Designing a minibinder against a cyanobacterial 2Fe-2S ferredoxin-type protein

An isoleucine set among the cysteines of a glycine-rich loop is the landmark of this site, which belongs to a 2Fe-2S ferredoxin-type domain-containing protein from Cyanophyceae. The binder is a 92-residue miniprotein.

Target sequence: MNKQHCIIYFPETDYQPIALEKHQQLSEHLTVENSPVLFGCRTGICGTCLVMIAGDIPPPSKEEQEILDIFASANKQARLACQVELTSDIEIRLCGEQK

Starting binder: GISSRKARLAFEVMIRYAENMESRSSEEFAREVLRILGIDPKTMSKREMRKYLFFLRIELRREFKRNGFSDREMRELMELFFAEIARYLLRQ

This is the structural model for those sequences.
């Protein structure tokens, strides 16, 4: 059985890369301890986990896209991290927060 | 957006909920926060409510920073708060 691993990178942060089996859901594995991502509901309705993701992953569902259109219109890399299936190596960057 | 006064009131309610979780209903917590924010799930669309929750997230980050919480503490508490609010809204 093909049990490939994919790596999640968090550039510009102190968080170490995470290796997960391909097809794992980020929602089930990313926590406050191992990632910089801010989660809320983890069900895709609140938009709290909005991030930018570079990598070859399945496109958002119609429901997720509706939320992305509200909070990150025209941002091609914007995703709700809690709705992402890991199918390739990816880079996750935080977005939206002005400092 | 959400006024800073409403955000501070909601923040205070949220902190009190975290301090008293065993003695306080999560449903009562969610209702109180939504009431402070002027969010009525019976009359507002899901799209409108999501906009208010997005703005609430921004204002709460500011409140956590102003009140000296670490980034980890903020993320833990915000996840707790939004999970409870989202659970309540899914039941409406």
């Amino acid at each position: 059985m093909n049990k490939q691993h994919c790596i999640i990178y968090f550039p510009e942060t102190d968080y170490q890369p995470i290796a997960l089996e391909k097809h794992q859901q980020l929602s089930e594995h990313l926590t406050v301890e191992n990632s910089p991502v801010l989660f809320g509901c983890r069900t895709g309705i609140c938009g709290t986990c909005l991030v930018m993701i570079a990598g070859d992953i399945p496109p958002p569902s119609k429901e997720e896209q509706e939320i992305l259109d509200i909070f990150a219109s025209a941002n091609k890399q914007a995703r709700l991290a809690c709705q992402v299936e890991l199918t390739s190596d990816i880079e996750i960057r935080l977005c939206g927060e002005q400092k | 957006g959400i006024s800073s006064r409403k955000a501070r009131l909601a923040f205070e309610v949220m902190i009190r909920y975290a301090e008293n979780m065993e003695s306080r209903s999560s449903e009562e917590f969610a209702r109180e926060v939504l009431r402070i924010l002027g969010i009525d799930p019976k009359t507002m669309s899901k799209r409108e409510m999501r906009k208010y929750l997005f703005f609430l997230r921004i204002e709460l980050r500011r409140e956590f920073k102003r009140n000296g919480f670490s980034d980890r503490e903020m993320r833990e508490l915000m996840e707790l708060f939004f999970a409870e609010i989202a659970r309540y809204l899914l039941r409406q």

That isoleucine is target I45. Binder helix 3 lies against it and against a target helix bearing I67, I70 and F71, while binder helix 4 follows the target loop from V32 to I45. All structures and binding effects here come from computation rather than measurement. Mutations are always in the binder, and each variant is compared with its parent sequence, the best design up to that point.

1. K51->I/A83->S changes a helix 3 lysine resting on target I70 and a helix 4 alanine grazing target G40 and C41. The pair is worth a look, because it is predicted to improve binding. Both new residues keep the same partners, and binder R61 reaches target Q98. Isoleucine may suit the nonpolar I70 better than lysine does, though neither mutation is tested alone. Both carry forward.

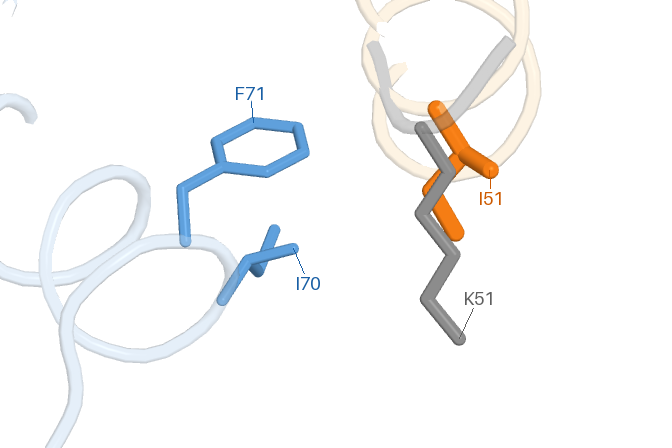
K51->I beside target I70 and F71, with the old side chain gray, the new one orange and target residues blue. Here and below, any dashes link polar atoms that lie close in one sampled model; only those that persist from model to model count as bonds in the text.

2. R75->F replaces a helix 4 arginine that hydrogen-bonds to target Y15 and the S35 backbone while lying against V32, P36 and L38. Predicted affinity falls sharply relative to the parent sequence. No reliable pose emerges, so the new contacts are unknown, but phenylalanine cannot supply those hydrogen bonds. R75 stays.

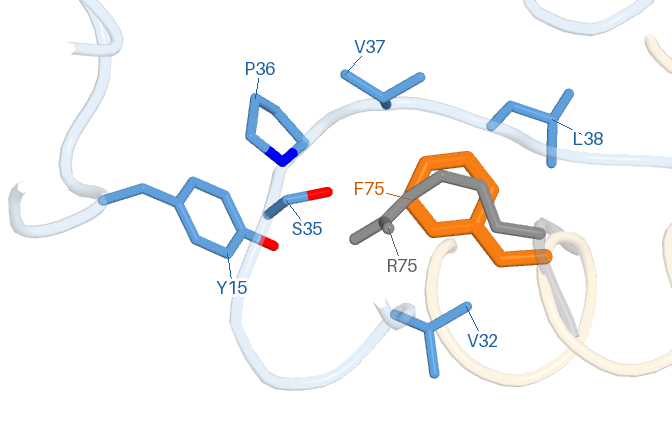
R75->F among target Y15, V32, S35, P36 and L38.

3. R57->A shortens a helix 3 arginine that touches target T48 and forms a salt bridge with E97. Carrying it, the design is expected to bind more strongly than the parent sequence. Alanine only grazes T48, which binder F82 now meets, and binder L90 leaves target I45. Removing bulk may let the surfaces settle together, outweighing the salt bridge. A57 is kept.

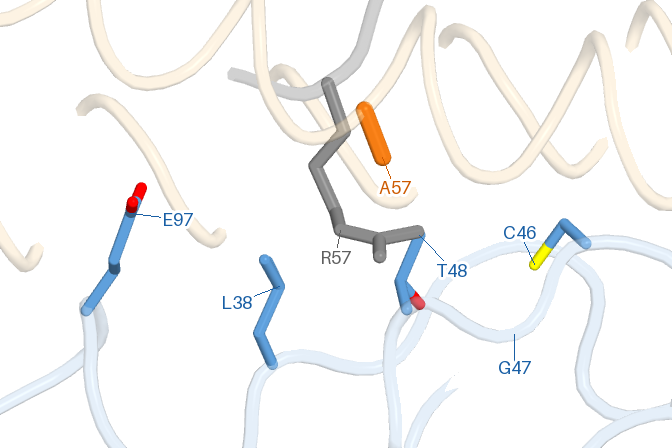
R57->A near target L38, T48 and E97.

4. M49->Y alters a helix 3 methionine with no lasting target contact. With it in place, the binder outperforms the parent sequence in the prediction. The tyrosine brushes target I45, binder K46 pairs with target E63, and binder L90 meets target T43. So light a touch suggests that the benefit is partly indirect. Y49 is kept.

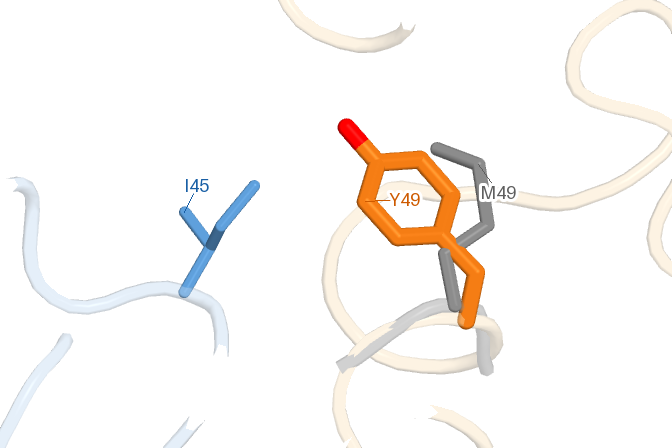
M49->Y beside target I45.

5. R50->S/I58->M changes two helix 3 residues. R50 lies against target I45 and I67 and hydrogen-bonds to the G44 and E63 backbones, while I58 skims target E97. The variant is predicted to be roughly affinity-preserving. Serine touches I45 and bonds to its backbone, methionine finds no steady partner, and binder K46 and F82 lose target E63 and T48, respectively. Gains and losses may cancel. The parent sequence stands.

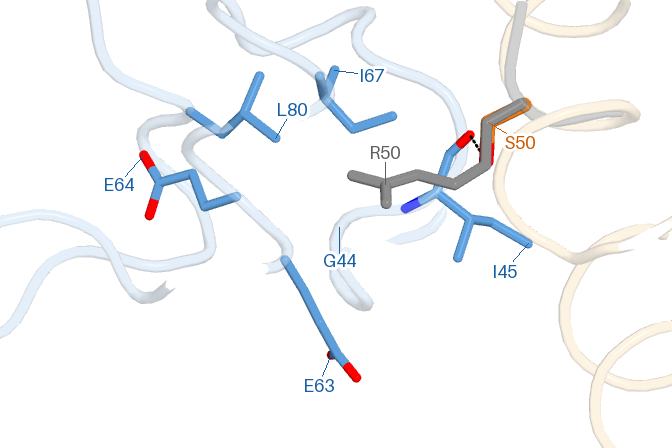
R50->S near target G44, I45, E63 and I67.

6. F54->L replaces a helix 3 ring that sits against target G47, L50 and F71. The modelled interface is much less stable afterward. Leucine keeps G47 and F71 but misses L50, and binder R50 loses its bond to the target E63 backbone. The smaller side chain probably underfills this space, and F54 stays.

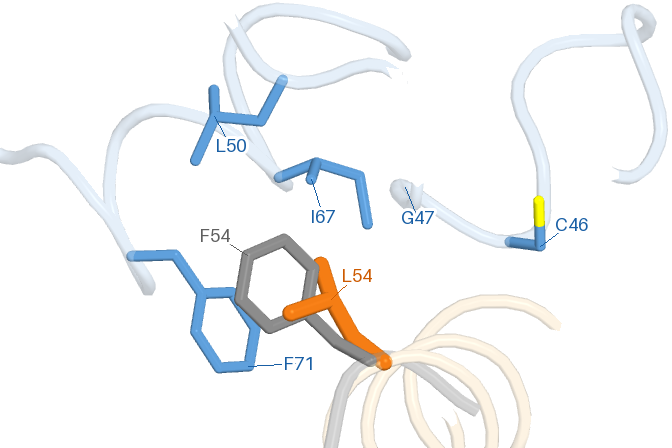
F54->L among target G47, L50 and F71.

7. I51->V/A86->L trims the isoleucine on target I70 and F71 and enlarges a helix 4 alanine against target C41 and I45. The pair deserves a look, because it is predicted to impair binding severely. The complex cannot be modelled with confidence. Leucine may crowd the cysteine loop, or valine may cover the target helix poorly, and the two effects cannot be separated. Neither mutation is kept.

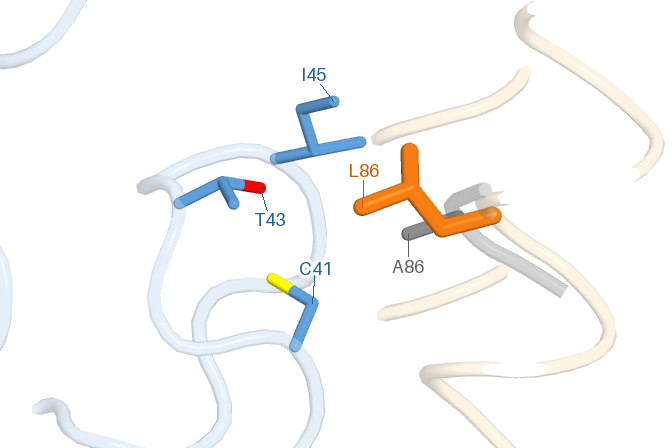
A86->L beside target C41, T43 and I45.

8. F55->D/I58->M changes a helix 3 phenylalanine touching target F71 and the isoleucine skimming target E97. Computed affinity rises relative to the parent sequence. Both new side chains meet F71, binder R47 forms a salt bridge with target E66, and binder F54 trades target L50 for I45 and C46. Helix 3 may sit more snugly, though neither mutation can take the credit alone. Both carry forward.

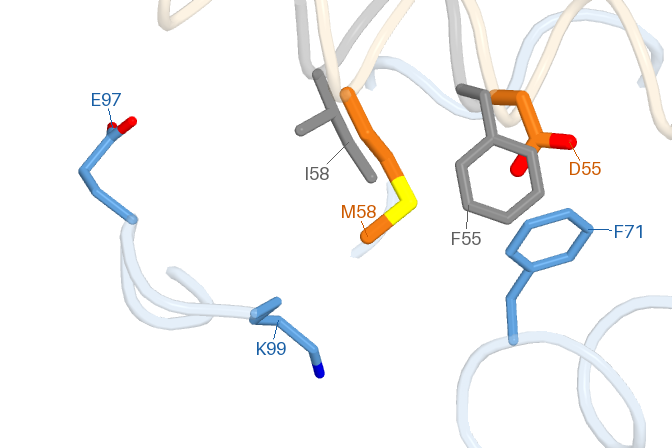
F55->D/I58->M near target F71, E97 and K99.

9. F54->Y adds a hydroxyl to a ring now surrounded by target I45, C46, G47, I67, F71 and L80. Carrying it, the design is expected to bind more weakly than the parent sequence. Tyrosine touches only target G47, L50 and F71, and binder D55 and A57 lose their packing. The hydroxyl probably fits poorly in this largely nonpolar pocket. F54 stays.

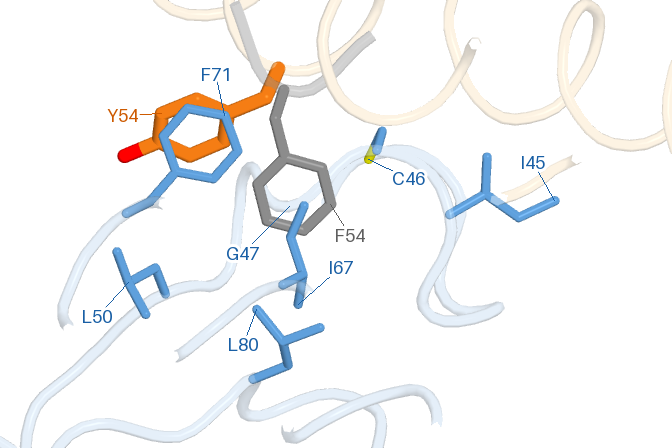
F54->Y among target I45, G47, L50, I67 and F71.

10. R50->S/R87->D removes two arginines. R50 contacts target I45, I67 and the E63 backbone and pairs with E66, while R87, on helix 4, has no regular partner. With these mutations in place, the binder is predicted to underperform the parent sequence. Serine bonds only to the I45 backbone, and target E66 loses its salt bridges. Since S50 is tolerated in variant 5, the cost may reflect D87 or the changed parent sequence. Both are dropped.

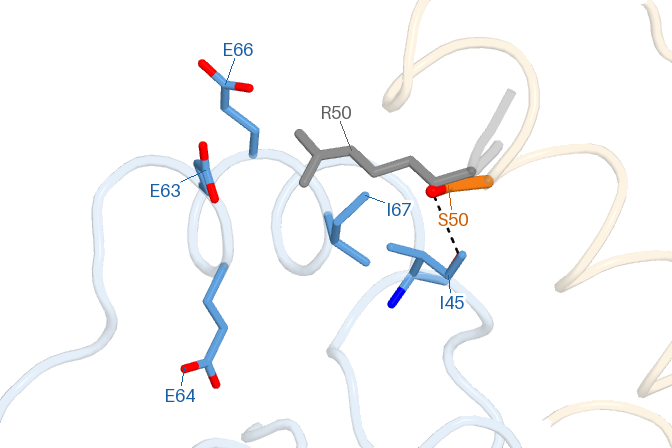
R50->S near target I45, E63, E66 and I67.

11. K46->R/F54->H changes a helix 3 lysine on target I45 and the ring between the target's loop and helix. The variant is computed to be strongly affinity-lowering. Arginine merely brushes target T43 and I45, histidine retains only G47 and F71, and the salt bridges to E66 disappear. A smaller, polar ring plausibly suits the pocket badly, although R46 may contribute. Neither is kept.

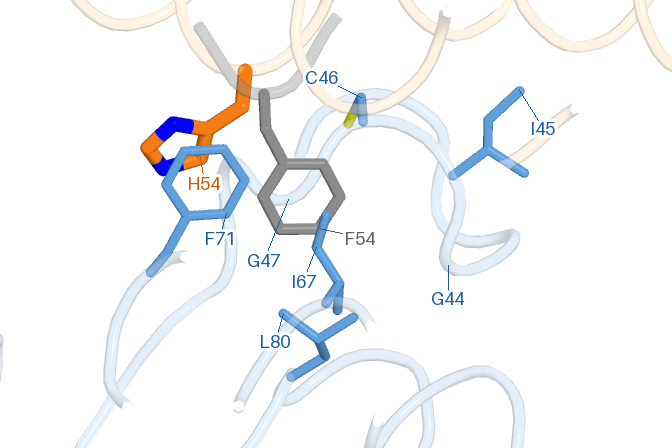
F54->H among target I45, C46, G47, I67 and F71.

12. I51->R puts a charge where isoleucine covers target I70 and F71. The predicted interface becomes far less stable. Arginine still reaches both residues, but binder F54 slips off target I45 and C46. Together with variant 1, this suggests that the patch prefers a nonpolar partner to a long, positive one. I51 stays.

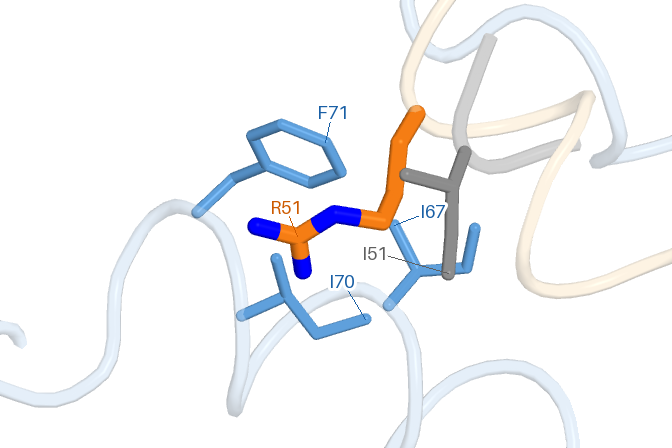
I51->R beside target I67, I70 and F71.

13. R47->M/E79->Q neutralizes a helix 3 arginine paired with target E66 and a helix 4 glutamate that pairs with target R42 and rests on F39 and G40. Predicted affinity drops steeply from that of the parent sequence. Methionine lies against target E66, I67 and I70, while glutamine keeps F39 and hydrogen-bonds to R42. Lost charge pairing at either position is a likely cause. Both are dropped.

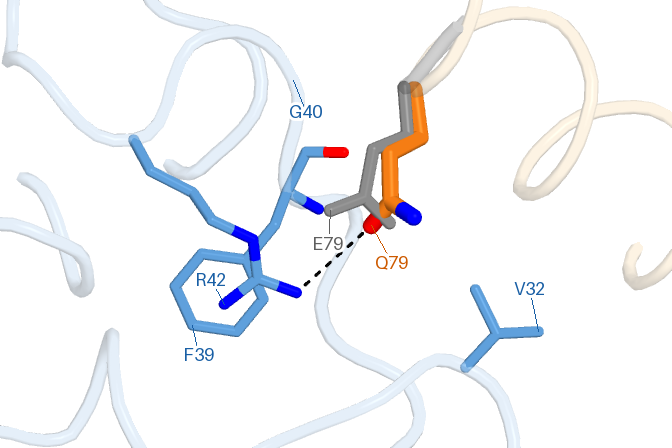
E79->Q near target F39, G40 and R42.

14. R50->M/R72->W replaces the arginine spanning target I45, E63, E66 and I67, along with a helix 4 arginine that touches target V32 and pairs with E33. With both in place, the modelled binder falls far short of the parent sequence. Methionine keeps I45 and I67, and tryptophan meets V32 and E33, but neither can form a salt bridge. Binder F54 also loses target I45, C46 and I67. Either mutation could be responsible, and neither is kept.

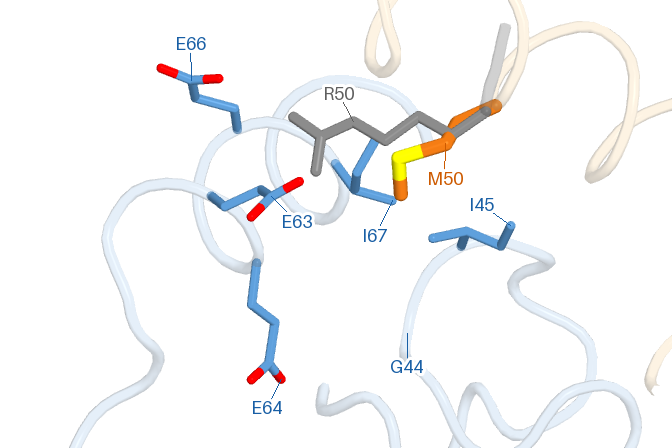
R50->M near target I45, E63, E66 and I67.

15. F82->L shrinks a helix 4 residue lying across target G40, C41, C46 and T48. The variant is predicted to be affinity-lowering. Leucine holds G40 and T48 but loses the cysteines, and the salt bridges to target E66 also go. A broad ring probably covers this loop better. F82 stays.

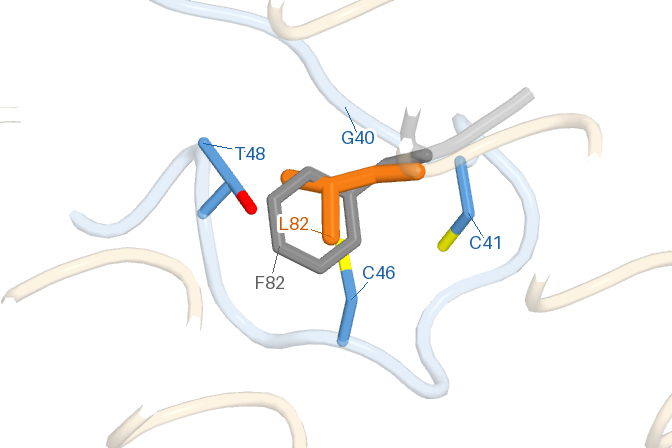
F82->L among target G40, C41, C46 and T48.

16. F54->S removes the ring enclosed by target I45, C46, G47, I67, F71 and L80. The resulting interface is expected to be much less stable. S54 hydrogen-bonds to the C46 and G47 backbones and still touches F71, but these bonds apparently cannot repay the lost nonpolar packing. The parent sequence stands.

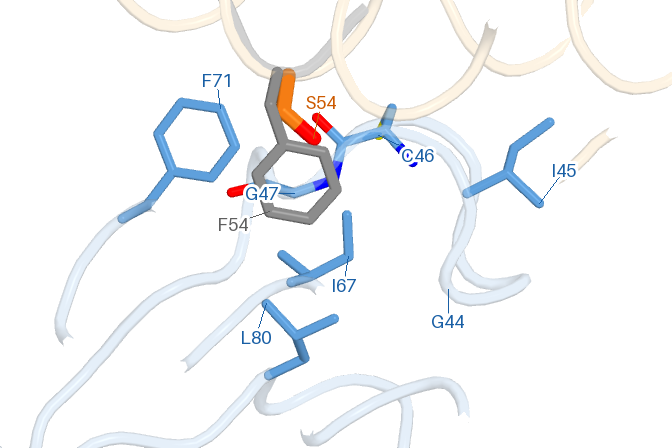
F54->S among target I45, C46, G47, I67, F71 and L80.

The best design is variant 8, which carries M49->Y/K51->I/F55->D/R57->A/I58->M/A83->S. It is predicted to bind far better than the start, and its interface is modelled with confidence.

Final binder: GISSRKARLAFEVMIRYAENMESRSSEEFAREVLRILGIDPKTMSKREYRIYLFDLAMELRREFKRNGFSDREMRELMELFFSEIARYLLRQ

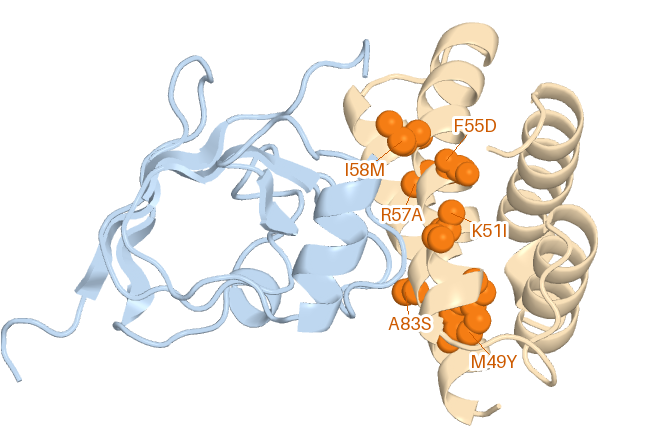
The whole final complex, with the target pale blue, the binder pale orange and side chains that differ from the start as orange spheres.

On binder helix 3, the predictions favor a nonpolar center: phenylalanine at 54 between the target's cysteine loop and helix, isoleucine at 51 over target I70 and F71, and a small residue at 57 beside target T48. They also favor Y49, and D55 with M58 as a pair. On helix 4, they favor phenylalanine at 82 across the cysteine loop and arginine at 75 for hydrogen bonds to target Y15 and S35.

Around that center, the favored design matches charges, with binder R47 and R50 facing target E66, binder R72 facing target E33, and binder E79 facing target R42. Support for these pairs, and for keeping binder position 86 small, comes only from combined mutations and is less certain. The clearest things to avoid, by these predictions, are a smaller or more polar residue at 54, a positive charge at 51, leucine at 82 and phenylalanine at 75.